Variants of a helical minibinder against a Malpighiales annexin

The starting design was a 63-residue minibinder with two helices joined by a loop, modelled against an annexin from Malpighiales.

Target sequence: MATLVVPDSVPSPTEDSKTLMEACRGPDEEVIISILGHRNSSQRRNIRDTYQQVYNEPLTDRLYSELSDHFRRAIILWTHDPAERDAIRANEVLKGRNPQLEVIVEIVCANSPHHLQSVKQAYCALFNSSLEKDIAAVVFSLHLRKLLLGLVGSYRYDKRVVDMKFAHWESADLFEAMQTKELGYDDLIYILSTRNACELKDSFKMYEQQFKLPIYEDLKSYGGDDLTSLLKVAVQCIVCPEKHFAEVVKTSTRRLGMHDNDDDTLSGAIISRAEVDMAKVRTEYSNMFEANLDDDVAEHSFGDNTKSLIMTLLGAGV

Starting design: MHKKLYNMYRNMSKGLIMAYLEIGMEVDLTTGEYEELGKLHDEMPWKLFDFFLRKIKEVEEAE

Predicted structure:
Amino acid sequence: MATLVVPDSVPSPTEDSKTLMEACRGPDEEVIISILGHRNSSQRRNIRDTYQQVYNEPLTDRLYSELSDHFRRAIILWTHDPAERDAIRANEVLKGRNPQLEVIVEIVCANSPHHLQSVKQAYCALFNSSLEKDIAAVVFSLHLRKLLLGLVGSYRYDKRVVDMKFAHWESADLFEAMQTKELGYDDLIYILSTRNACELKDSFKMYEQQFKLPIYEDLKSYGGDDLTSLLKVAVQCIVCPEKHFAEVVKTSTRRLGMHDNDDDTLSGAIISRAEVDMAKVRTEYSNMFEANLDDDVAEHSFGDNTKSLIMTLLGAGV
Amino acid sequence: MHKKLYNMYRNMSKGLIMAYLEIGMEVDLTTGEYEELGKLHDEMPWKLFDFFLRKIKEVEEAE
Repeated sequence: MATLVVPDSVPSPTEDSKTLMEACRGPDEEVIISILGHRNSSQRRNIRDTYQQVYNEPLTDRLYSELSDHFRRAIILWTHDPAERDAIRANEVLKGRNPQLEVIVEIVCANSPHHLQSVKQAYCALFNSSLEKDIAAVVFSLHLRKLLLGLVGSYRYDKRVVDMKFAHWESADLFEAMQTKELGYDDLIYILSTRNACELKDSFKMYEQQFKLPIYEDLKSYGGDDLTSLLKVAVQCIVCPEKHFAEVVKTSTRRLGMHDNDDDTLSGAIISRAEVDMAKVRTEYSNMFEANLDDDVAEHSFGDNTKSLIMTLLGAGV
Repeated sequence: MHKKLYNMYRNMSKGLIMAYLEIGMEVDLTTGEYEELGKLHDEMPWKLFDFFLRKIKEVEEAE
């Protein structure tokens, strides 16, 4: 369930494009948000195409030239198609000094294999490089590199290879891999990289039935090394993305806005889920933390324009 | 016997995937070439599994 609110009737893409062109002159961020923050992906694409046709430049280039800081990033990410957005986010992660690799795992594991293919195509088009090549260039830990390359390699696609007779044996393989820690990492990476989401959910369910502990909780009891952390993200994104993103929001708002990363992490999560399952994320946040997600986000120290955009995407009024 | 063959299939499939994850960067594959390898991975381990299953049945019936 999405939180994005689209009015029953919106102006034409031509009218929206004209209003956006005029709003960029100031700039008038309130007007920009009032339009783009109330359009779905298809409507935003139509606006971008119309703007290009009428004004002979991409809307996102105009926004980039007129806006700055965290708001510029947020509105441009929102304005892009979801696949282009995630390609940009992945590139940002890989170019950073302390890359948040969990963002890449989220893009792969919380979305369909078709989405991943679109992201990889957009990545090549935008950056003249492959996502796989860029991961390998910056991720030097053998197991982290194997996990990320395995996940982005599209080996998890919608071919039906599920044989329910093997779910029992696979759950035992998962348990053995969990018990052998580092020696089992290649087995975990292999299974997570090659099974579709339905197969993995069945194996994780069998794991819990046979071993009396969900595999996610079992992973929590391991140390906090980087690989184990990414494995937890992968498993939770496959099984219950709403819990994962609820935790992302909670963590990002509780860090007291230490640095720019908290703003970008929080806005990225909300932007990525506003048209997907953000209503489920909100509900799960309440269940998990006995708190209101919208209130906690509103209390975060966003800049005014960024906060206005994010609260609009949550479906809350000013 | 059949569980043993399943384990052999799993190990072959895993070996192929791990080899390509470790080697793929050294040979600078294109996106299309990665897709081709994914198809080969899906087909080749299964075909080998089926081949060995037939050979196991031949031995069992010869006894």

Helix 1 made most of the contacts. Binder K3 and Y6 lay against target W169, while binder S13, K14, I17 and M18 surrounded target Y190. Binder R10 and K14 formed salt bridges with target D173 and D187, respectively. All structures and binding effects here were computed, not measured, and may be mistaken.

Variant 1. The first edits were Y6F and I17F in helix 1. Y6 had touched target F166 and W169, and I17 target Y155, Y190 and T194. The pair greatly helped predicted binding, and this variant became the current lead. F6 kept the same partners, while F17 reached target G150, I189, Y190, S193 and T194. The larger ring probably filled that surface better, although neither edit was tested alone.

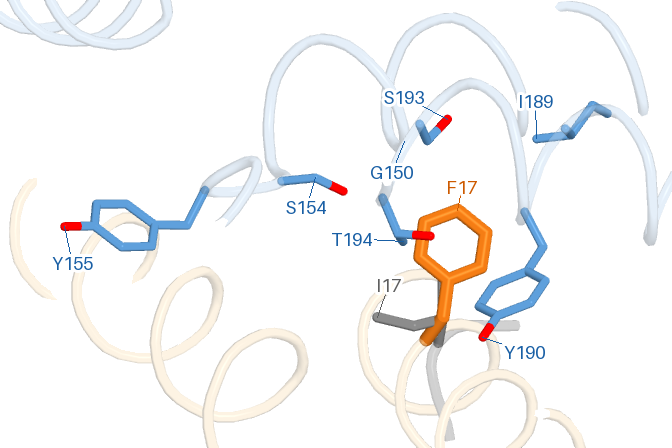
I17F near target I189, Y190 and T194, with the old side chain gray, the new one orange and target residues blue. Only one of the repeated predictions is pictured each time, with dashes for its possible hydrogen bonds; the text goes by what most predictions agree on, which may be fewer bonds.

Variant 2. F6Y restored the tyrosine beside target F166 and W169, and L53R replaced a helix 2 leucine that had no steady partner. Together they shifted predicted binding favorably and were kept. Y6 added contact with target E170 and a hydrogen bond to D173, and R53 lay along target V161, D163 and F166. The hydroxyl, the arginine's reach or both may have contributed.

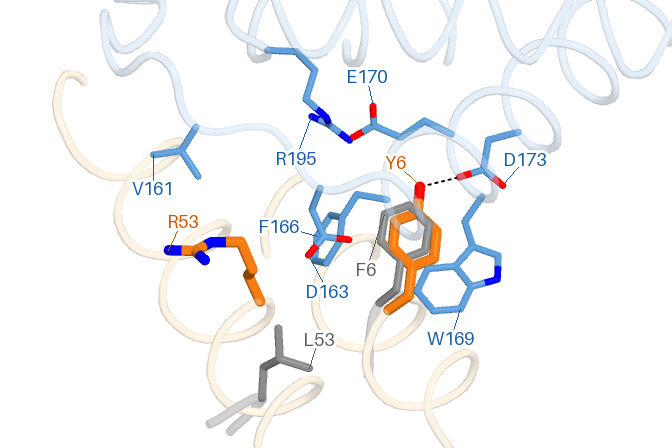
F6Y and L53R near target V161, D163, F166, W169 and D173.

Variant 3. R10Y and K14F put aromatic rings in place of the residues paired with target D173 and D187. On evaluation, they severely hurt predicted binding and were dropped. The binder could not be placed reliably, plausibly because neutral rings could not replace the two salt bridges.

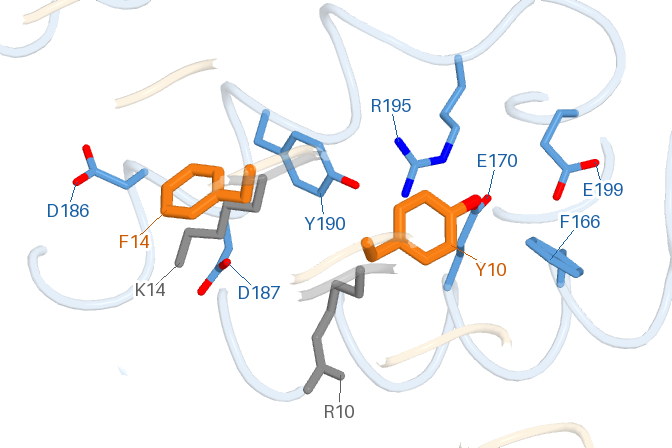
R10Y and K14F, laid onto the earlier pose, near target D186, D187 and Y190.

Variant 4. F17L, D28K and E60L altered the ring beside target Y190 and two acids bridged to target K133 and K165. The set appeared highly unfavorable to predicted binding and was discarded. No dependable binding mode emerged. A smaller side chain at 17, like charges facing at 28 and a lost charge at 60 could each have contributed.

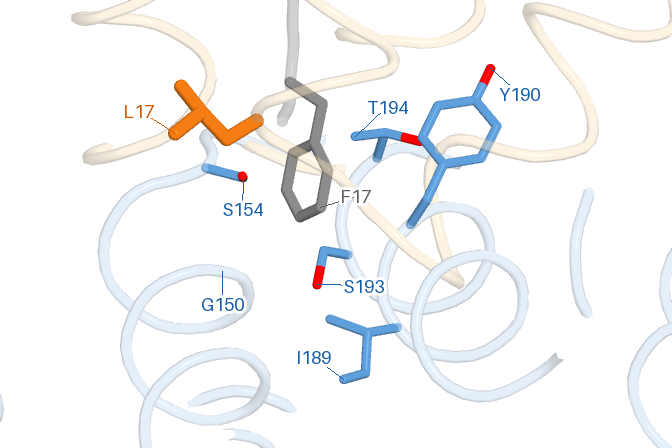
F17L, laid onto the earlier pose, near target I189, Y190 and T194.

Variant 5. R10F removed the charge facing target D173, and Y20Q replaced a tyrosine hydrogen-bonded to the backbone of target G153. The pair was expected to weaken the complex and was not kept. F10 rested against target D187, Y190 and I191, while Q20 only grazed target G153. The new packing apparently did not repay the lost polar interactions, which included the hydrogen bond from binder S13 to target Y190.

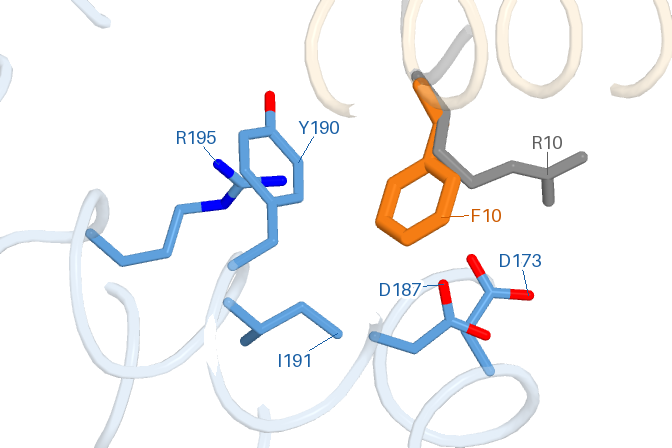
R10F near target D173, D187, Y190 and I191.

Variant 6. The next edit was T31Q in helix 2, where threonine had hydrogen-bonded to the backbone of target S130. It helped predicted binding and joined the current lead. Q31 gave up that bond but touched target C124, S129 and S130, suggesting that a longer side chain suited this edge of the site.

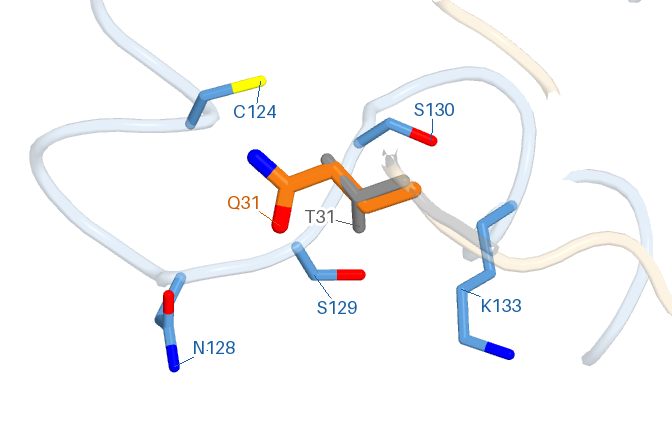
T31Q near target C124, S129 and S130.

Variant 7. F49I replaced a helix 2 ring that lay against target Y157, V161, D163 and F166. In the current lead, it caused a large unfavorable shift in predicted binding and was dropped. I49 retained only target F166, and binder P45 and W46 also lost contacts. The shorter, branched side chain probably could not span this patch.

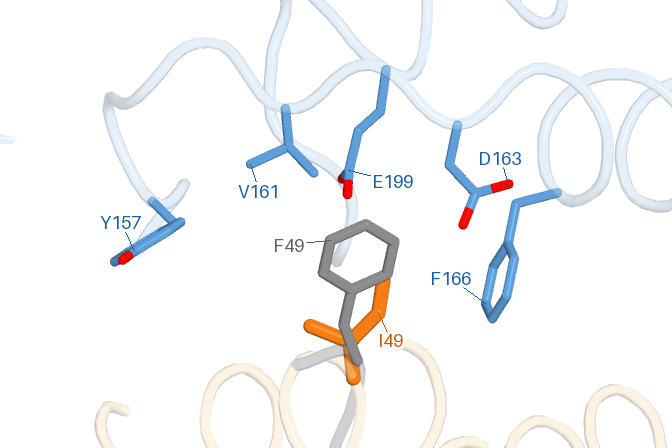
F49I near target Y157, V161, D163 and F166.

Variant 8. S13M replaced the serine hydrogen-bonded to target Y190, and Y34H changed a ring resting on target E132 and K133. When evaluated, the pair badly hurt predicted binding and was set aside. M13 made only glancing contacts, and H34 lay against target Q121 and C124 instead. Methionine may have been too bulky beside target Y190, but its effect was not isolated.

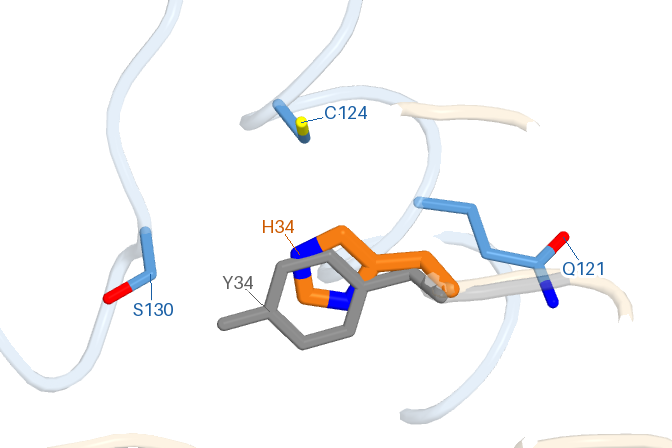
Y34H near target Q121, C124 and S130, with the old binder laid onto the new pose.

Variant 9. Y9W enlarged a residue that touched target F166 and hydrogen-bonded to R195, while F49K replaced the ring on target Y157, V161, D163 and F166. The combination seemed very unfavorable to predicted binding and was discarded. Its placement was too uncertain to assign contacts. Losing the ring at 49 was a plausible cause, given F49I, though the tryptophan may also have interfered.

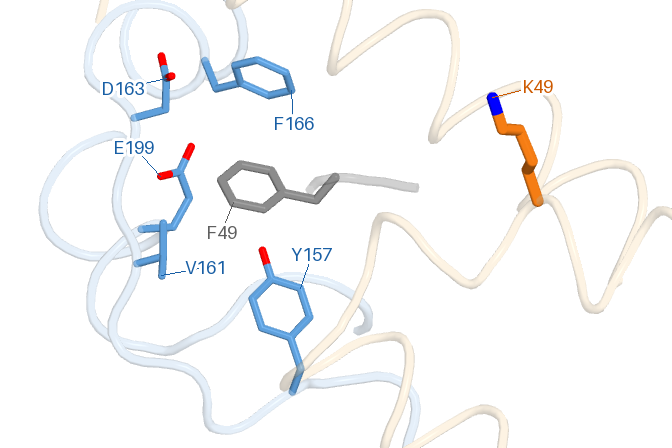
F49K, laid onto the earlier pose, near target Y157, V161 and F166.

Variant 10. F17L, R53K and E60M changed residues that contacted target Y190, F166 and K165, respectively. They were expected to weaken the complex greatly, so the current lead stood. Again no reliable arrangement was found. As in variant 4, both the ring at 17 and the acid at 60 were removed, so their costs could not be separated.

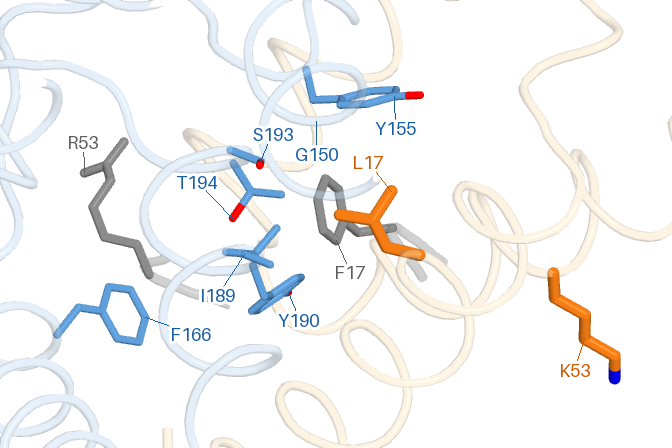
F17L and R53K near target F166, Y190 and T194.

Variant 11. Next came P45Q, at a helix 2 proline touching target Y155, Y157 and T194. It helped predicted binding and was carried forward. Q45 touched only target T194, so its own contacts did not explain the gain. Removing proline may have relaxed the helix and reseated the binder, whose Y20 gained a hydrogen bond to the backbone of target G153 and whose M25 reached target L149.

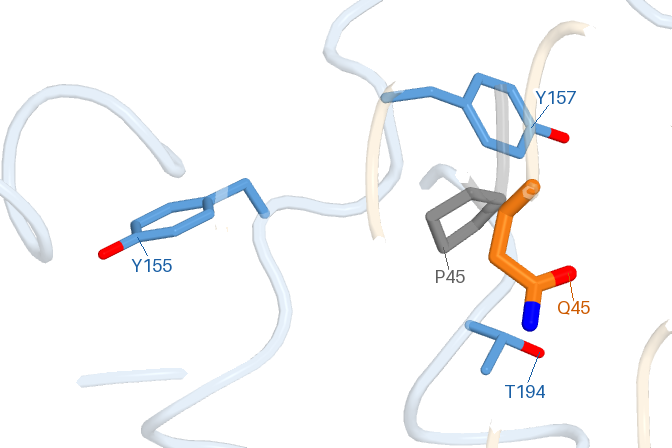
P45Q near target Y155, Y157 and T194.

Variant 12. M25V shortened a helix 1 residue lying on target L142, R145, K146 and L149, and G38A added a methyl where helix 2 skimmed target G153. The pair left predicted binding about where it was and was not adopted. V25 lost most of its contact, while A38 met target Y155 and binder E35 formed a salt bridge with target K120. Gains and losses may have cancelled.

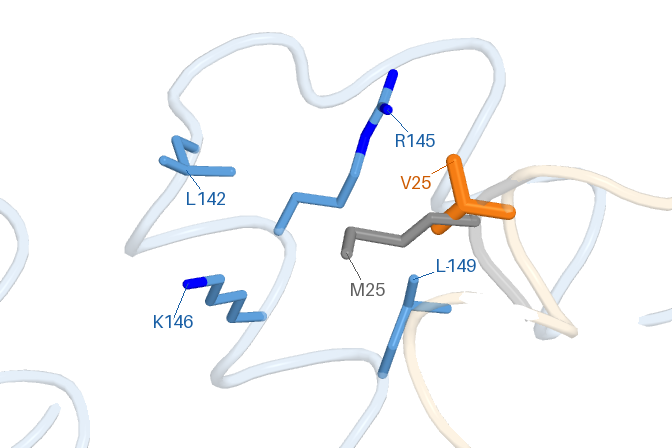
M25V near target L142, R145, K146 and L149.

Variant 13. Q31F changed the residue on target C124 and S130, and Y34L the one on target E132 and K133. On evaluation, they neither helped nor hurt predicted binding appreciably and were not kept. F31 lay against target K120, Q121 and C124, perhaps making up for L34, which only brushed the surface.

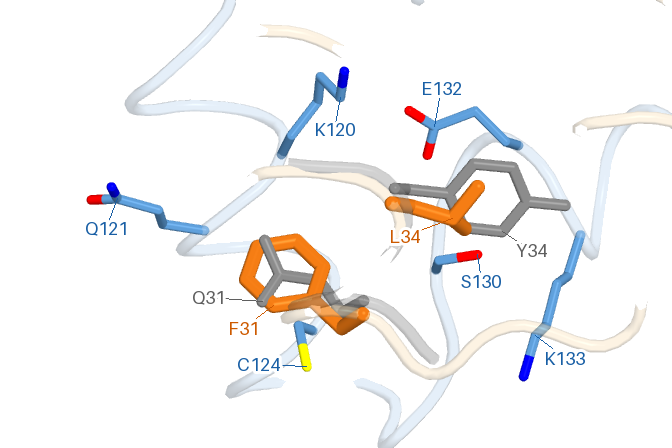
Q31F and Y34L near target K120, Q121, C124 and E132.

Variant 14. H2E placed an acid early in helix 1, where histidine had touched target W169. It seemed inconsequential for predicted binding, and the current lead was unchanged. E2 kept that contact and added a salt bridge to target K165. The bridge may have added little because binder E60 already paired with that lysine.

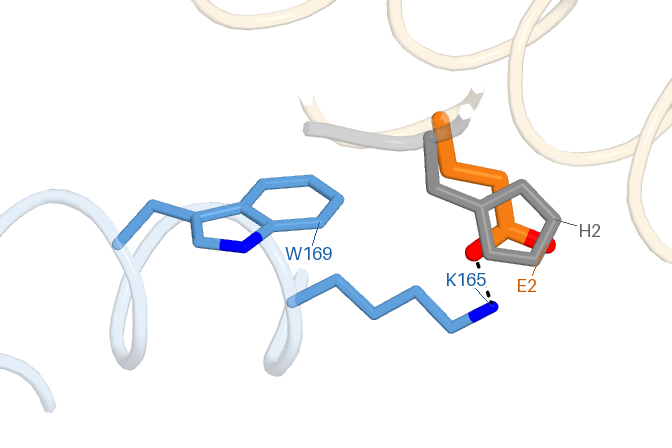
H2E near target K165 and W169.

Variant 15. H2E, beside target W169, was combined with G24L and F49H. G24 had scarcely reached target A136 and L149, and F49 had touched target V161, D163 and F166. The set was expected to strengthen the complex and was kept. E2 again bridged to target K165, L24 rested on target L149, and H49 stayed against target F166 while hydrogen-bonding to E199. Since H2E alone had been neutral, the gain probably involved one or both of the other edits.

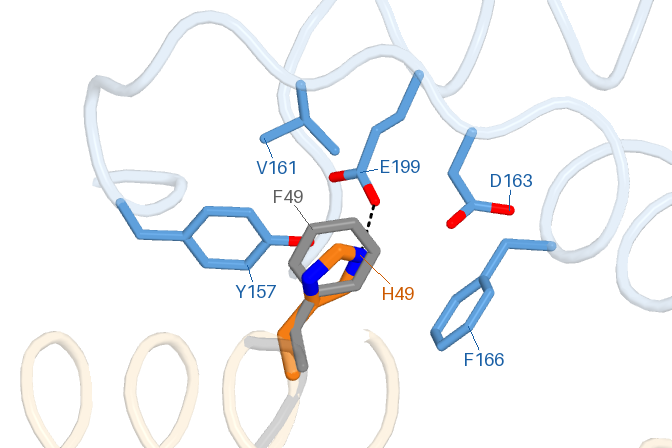
F49H near target F166 and E199.

Variant 15 was the best design overall, with predicted binding far better than that of the start and a confidently modelled interface. It carried H2E, I17F, G24L, T31Q, P45Q, F49H and L53R.

Final design: MEKKLYNMYRNMSKGLFMAYLEILMEVDLTQGEYEELGKLHDEMQWKLHDFFRRKIKEVEEAE

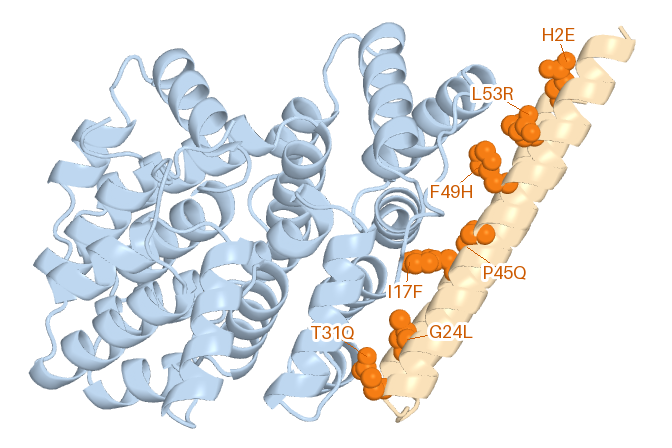
The final complex, with the target pale blue, the binder pale orange and side chains that differ from the start as orange spheres.

For this target, the predictions favored a binder that covered two aromatic patches and matched the nearby charges. Around target Y190, they favored phenylalanine at binder position 17, a small hydrogen-bonding residue at 13, and positive residues at 10 and 14 facing target D173 and D187. Around target F166 and W169, they favored tyrosines at 6 and 9, arginine at 53 and a flat ring, phenylalanine or histidine, at 49. Leucine at 24 covered target L149, and acids at 28 and 60 met target lysines. Most of these preferences came from combined edits. Single edits supported glutamine over threonine at 31, glutamine over proline at 45, and phenylalanine over isoleucine at 49.

The predictions most clearly disfavored losing the ring at 49. With less certainty about the individual cause, they also disfavored leucine at 17, aromatic replacements at 10 and 14, added bulk at 13, and removal of the acids at 28 and 60.